The target is a bacterial flagellar protein.

Target sequence: MNDIDIKRISTPITTGIPHRSPQDVADSTSCRSFKDILQERIDTATGVNFSRHAINRVMEREIDLSGENLERLNEAIKLAEEKGLDDTLILLDEAAFIVSVKNNTVITTVNKDEMTGNVFTNIDGTVVI

Starting binder sequence: SKEKYIELYIKVMKEQYQILQKEFEAQGMDLKNPEDRKKLIELFKNWAREGFKILSIFLGGDFEDIDFEELFKKVV

A model of the two together, with the target as the first chain:
């Protein structure tokens, strides 16, 4: 956690009882960010896993998964599964998703404009939804 | 729906705040001490705010209508 760390918090001196800073407690419980914890719960609720790289790309590119878009993505994954694909490119509106169907995981995303001139290797097929 | 994601976020906040409080107490922190309690809440608030932005992906334009401070008050 990159944190100002209130690093100069003086621990009060108390007789017989050690007093630890809040940051020491946080370090001892988990290194996971709240974002990671929330993403895992959302993945479970939505039925689609996002890699950490993919979620960062979705946010960075401001890709909209609201409304029907997540359902459409799920439908595309089901189609890819029915065709026996694994590493699949899914085209949804102005975005493309590279998905591991076997792991039900979005690996990364790119905008349609970024696809021009790019070569996608190691994909089994493409679903346009 | 938007309510699904908001309810999920609140649930995660509640669960994580309880875990953090228990860990503080287990390590000898005194949550009755106002200064220690304030620092715990500020740390948790900054941590939870970092994750709040993920909702924008799933809520779209509705995200701008949601006040993090109001959600935080429901938990803390």

All structures and binding effects were computed, not measured.

The first trial changed the binder's glutamate 23 to arginine and leucine 43 to tyrosine. Glu23, in helix 1, grazed target Val25 and Thr29, while Leu43, in helix 2, rested on target Pro22. Predicted affinity improved, and this design became the incumbent, the one to beat. Arg23 stayed peripheral, but Tyr43 kept Pro22 and added target Gln23 and Ala26. The broader ring may explain the gain, although neither replacement was tested alone.

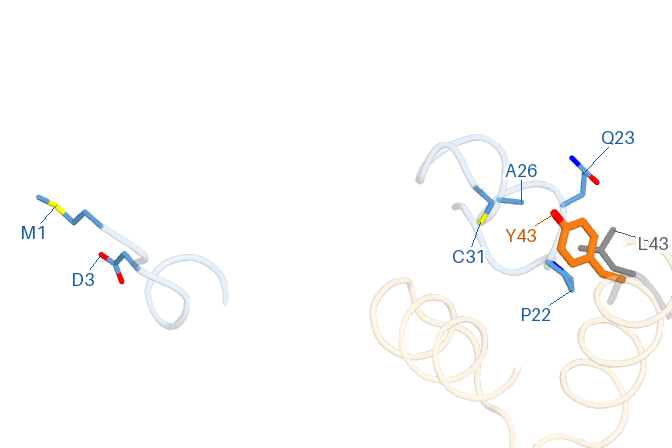
Leucine 43 to tyrosine, with the old side chain gray, the new one orange, and target residues including Pro22, Gln23 and Ala26 blue. The close-ups each come from a single predicted structure, whose polar contacts are dashed; the text counts only contacts that most of the models share.

Trial 2 changed glutamine 16 to isoleucine and glycine 60 to tyrosine. Gln16, in helix 1, lay against target Phe34 and Ile37, and Gly60, in a loop, brushed target Ser66. As I read the prediction, this was a large loss for binding. No reliable bound arrangement emerged, so contacts could not explain it.

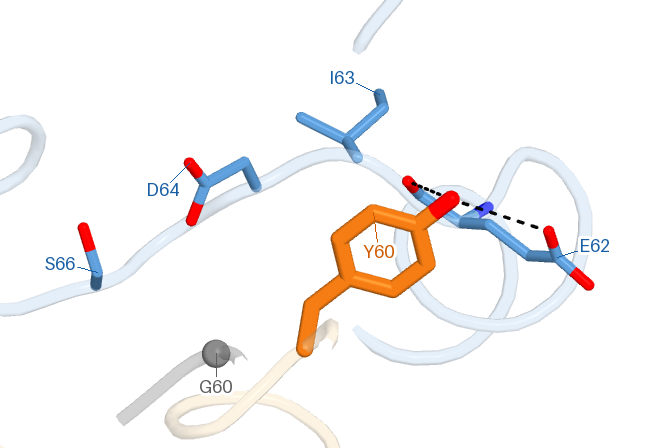
Glycine 60 to tyrosine, with target Glu62, Ile63, Asp64 and Ser66.

Trial 3 changed valine 12 to alanine, lysine 22 to arginine and lysine 38 to arginine. Val12, in helix 1, touched target Phe34, Leu38 and Arg41; neither lysine had a lasting contact. The variant's predicted binding ranked far below the incumbent's. Ala12 no longer reached Leu38, and binder Ala48 lost Phe34. The smaller side chain plausibly left a hydrophobic gap, though its effect was not isolated.

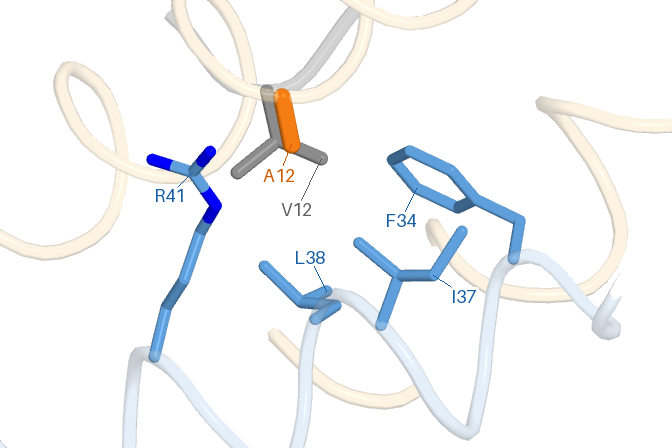
Valine 12 to alanine, with target Phe34, Ile37, Leu38 and Arg41.

Trial 4 changed glutamate 15 to leucine, phenylalanine 24 to leucine and tyrosine 43 to glycine. Glu15 formed a salt bridge with target Arg41, and both rings met the target patch around Pro22. The combination was predicted to impair binding severely. The binder could not be placed with confidence, perhaps because a charge pair and two packing surfaces vanished together.

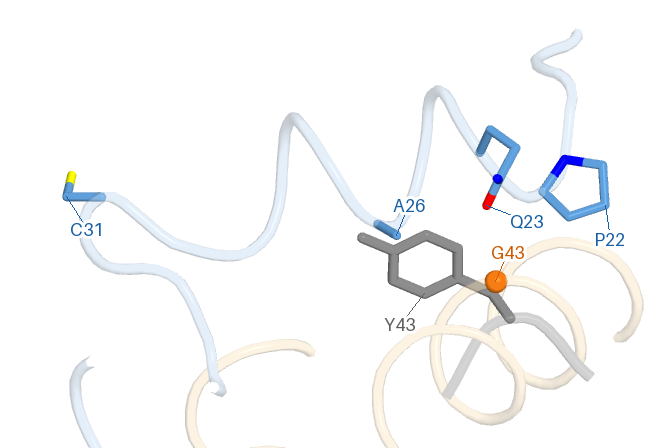
Tyrosine 43 to glycine, with target Pro22, Gln23 and Ala26.

Trial 5 changed glutamine 27 to glycine and tryptophan 47 to aspartate. Gln27 touched target Val25. Trp47, in helix 2, covered target Ser33, Phe34 and Ile37 and hydrogen-bonded to the Arg32 backbone. Our model estimated little change in binding, so the incumbent stayed. Gly27 made only glancing contact, while Asp47 touched Phe34 and hydrogen-bonded to its backbone. That bond, with binder Phe44 now reaching Phe34, may have offset the missing ring.

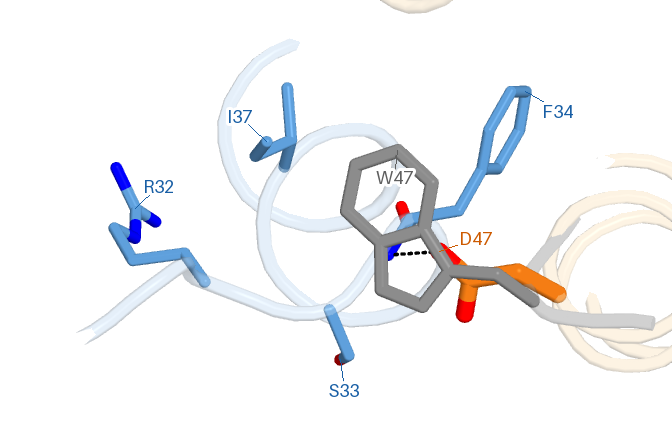
Tryptophan 47 to aspartate, with target Arg32, Ser33, Phe34 and Ile37.

Trial 6 changed lysine 11 to aspartate and glycine 28 to glutamine. Lys11, in helix 1, sat near the likewise positive target Arg41; Gly28, in a loop, had no steady partner. The modelled grip was about the same, and neither replacement was kept. Binder Met29 gained target Arg20, but Asp11 only skimmed Arg41, which may be why reversing the charge brought no evident benefit.

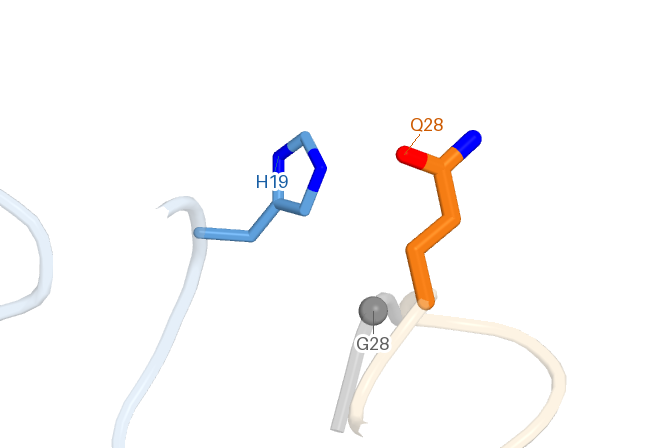
Glycine 28 to glutamine, with target His19 and the old binder laid onto the new pose.

Trial 7 changed tyrosine 9 to phenylalanine, isoleucine 54 to leucine and isoleucine 57 to valine. Tyr9, in helix 1, met target Phe34 and Leu38. In helix 2, Ile54 met target Lys35, Leu38 and Gln39, and Ile57 met target Ile55, Val58, Met59 and Leu65. Predicted affinity improved, and all three replacements entered the incumbent. Phe9 kept its partners, and Leu54 exchanged Lys35 for Ile55. Val57 released Ile55 but retained the backbone hydrogen bonds to target Leu65 and Ser66. Shedding a hydroxyl and reshaping two branched side chains may have suited this largely nonpolar surface, but the credit belonged to the set.

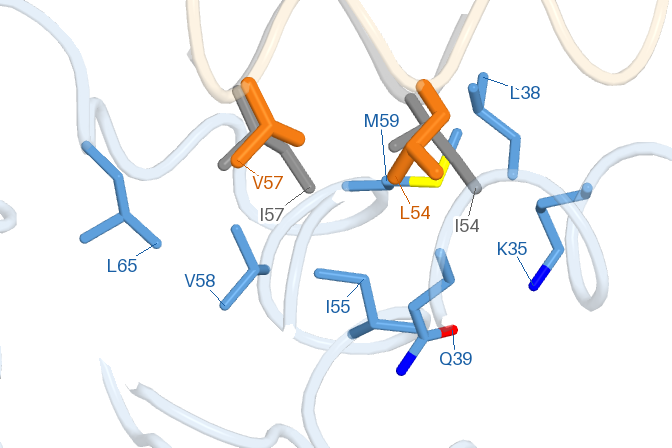
Isoleucine 57 to valine and isoleucine 54 to leucine, with target Leu38, Ile55, Val58 and Leu65.

Trial 8 changed valine 12 to phenylalanine, glutamine 16 to leucine and phenylalanine 58 to leucine. Val12 and Gln16 both bordered target Phe34, while Phe58, in helix 2, leaned on target Ile42 and Leu70. To my eye, the computed result was a major loss for binding. No dependable complex was found, so crowding at position 12 and thinner packing at 58 remained conjectures.

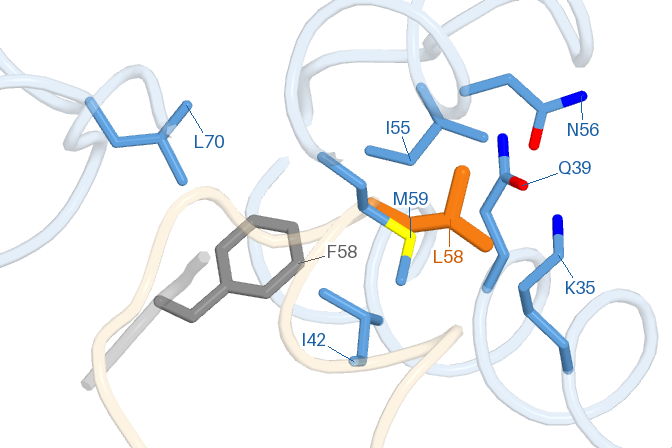
Phenylalanine 58 to leucine, laid onto the earlier design's pose, with target Ile42, Ile55 and Leu70.

Trial 9 changed lysine 39 to alanine and tryptophan 47 to aspartate, both in helix 2. Lys39 touched target Pro22, and Trp47 covered target Ser33, Phe34 and Ile37. Predicted binding ranked alongside that of the incumbent, which was retained. Ala39 still met Pro22. Again Asp47 bonded to the Phe34 backbone and binder Phe44 gained contact with Phe34, suggesting the same compensation as before.

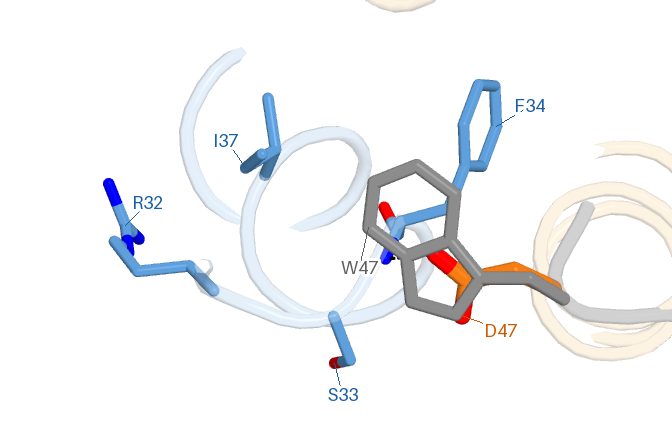
Tryptophan 47 to aspartate, with target Ser33, Phe34 and Ile37.

Trial 10 changed valine 12 to aspartate and leucine 54 to methionine. Both old residues touched target Leu38, with Val12 also on Phe34 and Leu54 on Ile55. The pair was expected to impair binding greatly. There was no trustworthy pose to inspect, but burying a carboxylate among hydrophobic groups is costly, making Asp12 the likelier cause.

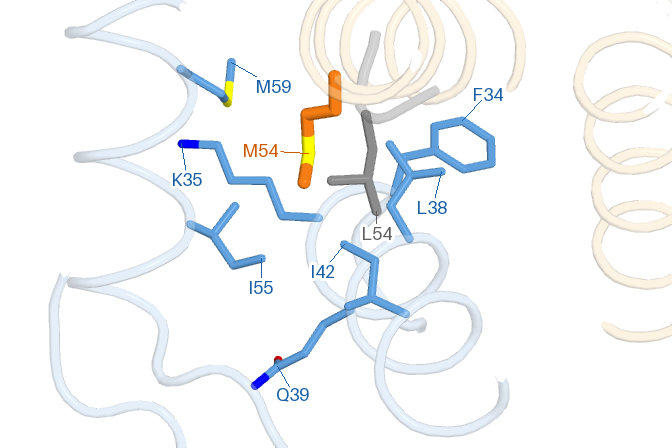
Leucine 54 to methionine, with target Leu38, Gln39 and Ile55.

Trial 11 changed tyrosine 5 to leucine and tryptophan 47 to tyrosine. Tyr5, early in helix 1, lay on target Ile42 and Thr46, and Trp47 on target Ser33, Phe34 and Ile37. Our model estimated that binding diminished. Leu5 lost Thr46, Tyr47 traded Ile37 for hydrogen bonds to the target backbone, and binder Ala48 lost Phe34. Since the Asp47 variants had given up Ile37 without apparent cost, the shorter residue at position 5 was a reasonable, unproven suspect.

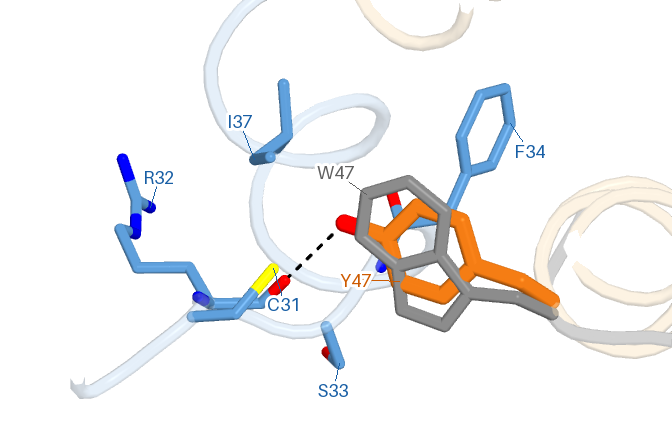
Tryptophan 47 to tyrosine, with target Arg32, Ser33, Phe34 and Ile37.

Trial 12 changed phenylalanine 9 to leucine, methionine 13 to leucine and glutamine 16 to asparagine. All three contacted target Phe34 from helix 1. This binder was predicted to grip the target far worse. Its placement was uncertain, but shortening three neighbours may have dismantled the seat for that ring.

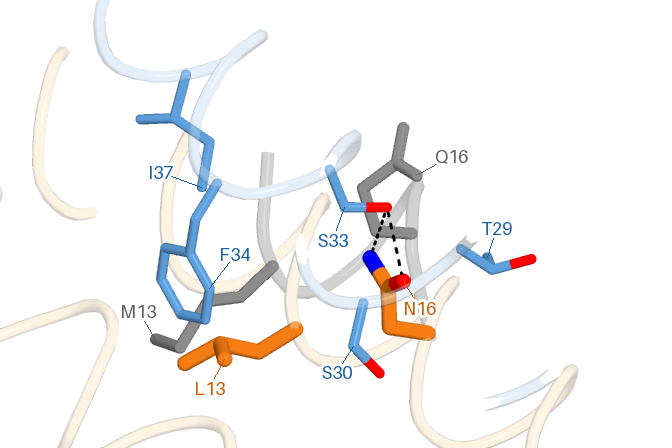
Glutamine 16 to asparagine and methionine 13 to leucine, with target Ser33, Phe34 and Ile37.

Trial 13 changed alanine 48 to arginine and leucine 54 to tryptophan. Ala48, in helix 2, adjoined target Phe34, and Leu54 met target Leu38, Gln39 and Ile55. Predicted affinity was heavily compromised. Arg48 still touched Phe34, while Trp54 lost Leu38 and spread onto target Ile42, Phe50, Val58 and Met59. Meanwhile binder Tyr5 lost Ile42 and binder Val57 lost Met59, suggesting that added bulk displaced existing packing.

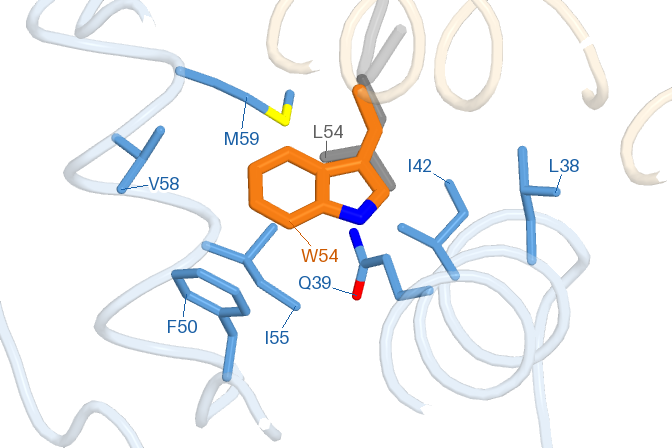
Leucine 54 to tryptophan, with target Leu38, Ile42, Phe50 and Met59.

Trial 14 changed leucine 8 to phenylalanine, leucine 54 to phenylalanine and leucine 59 to valine. Leu8, in helix 1, rested on target Arg41 and Ile42, Leu54 on target Leu38, Gln39 and Ile55, and Leu59 grazed target Ser66. I read the prediction as a steep loss for binding. Phe8 met only target Ala45, Phe54 added target Lys35 and Ile42, Val59 stayed marginal, and binder Tyr5 lost target Thr46. Either new ring may have been too bulky.

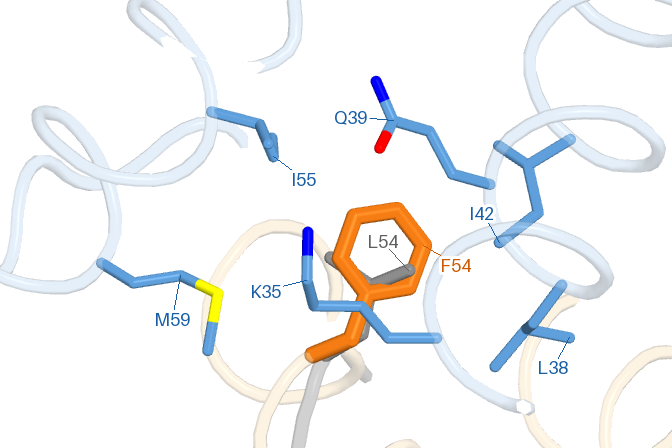
Leucine 54 to phenylalanine, with target Lys35, Leu38, Ile42 and Ile55.

Trial 15 changed leucine 8 to isoleucine and glutamine 27 to glycine. Leu8 touched target Arg41 and Ile42, and Gln27 target Val25. In predicted binding the variant ranked level with the incumbent and was not adopted. Ile8 preserved both contacts, presumably because its size matched. Packing around target Pro22 and Val25 thinned without evident penalty.

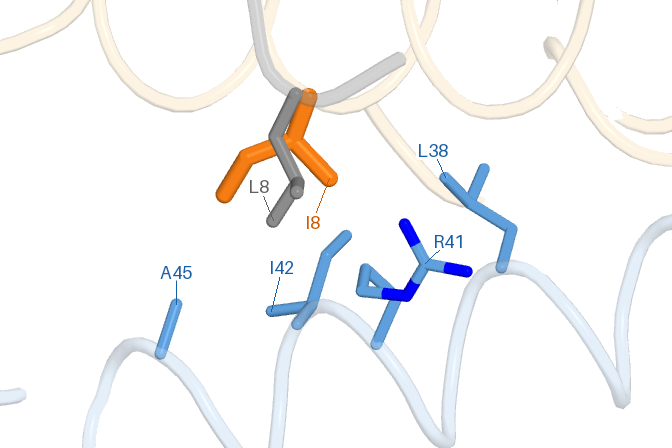
Leucine 8 to isoleucine, with target Leu38, Arg41, Ile42 and Ala45.

Trial 16 changed leucine 40 to methionine, leucine 55 to serine and phenylalanine 58 to aspartate, all in helix 2. Leu40 brushed target Pro22, Leu55 brushed target Leu38 and Ile42, and Phe58 lay against target Ile42 and Leu70. The set was predicted to impair binding sharply. No credible pose resulted, possibly because polar groups now occupied positions that had faced hydrophobic surface.

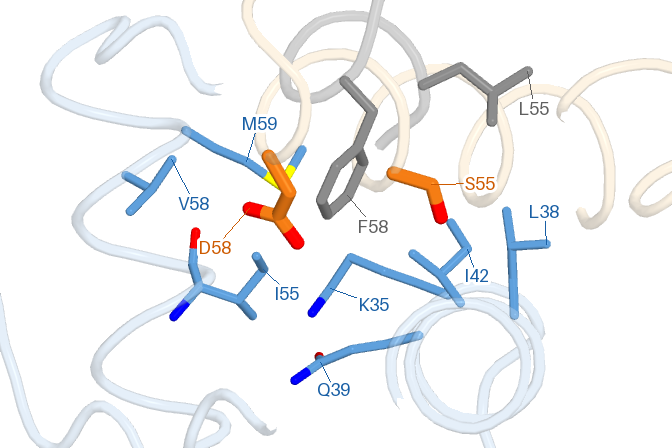
Phenylalanine 58 to aspartate and leucine 55 to serine, laid onto the earlier design's pose, with target Leu38, Ile42 and Ile55.

The best design overall came from trial 7 and carried Phe9, Arg23, Tyr43, Leu54 and Val57. Its interface was confidently modelled, and its predicted binding ranked far above the start.

Final binder sequence: SKEKYIELFIKVMKEQYQILQKRFEAQGMDLKNPEDRKKLIEYFKNWAREGFKLLSVFLGGDFEDIDFEELFKKVV

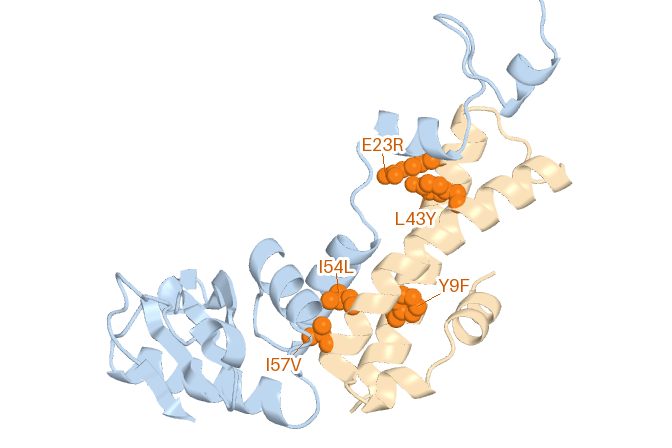
The final complex, with the target pale blue, the binder pale orange, and side chains that differ from the start as orange spheres.

The predictions favored closely fitted hydrophobic packing on target Phe34, Leu38 and Ile42. In binder helix 1, that meant rings at 5 and 9, leucine or isoleucine at 8, and valine at 12, alongside Met13, Gln16 and the Glu15 salt bridge to target Arg41. In helix 2, they favored tyrosine at 43 over target Pro22, modest aliphatic residues at 54 and 57, and phenylalanine at 58. Binder positions 11, 27 and 39 were forgiving, and 47 accepted aspartate bonded to the target backbone. Because replacements always came in groups, each preference remained an inference. The designs to avoid, by these predictions, shrank, enlarged or charged position 12, put rings at 8 or 54, shortened several helix 1 residues around target Phe34, or made binder positions 55 and 58 polar.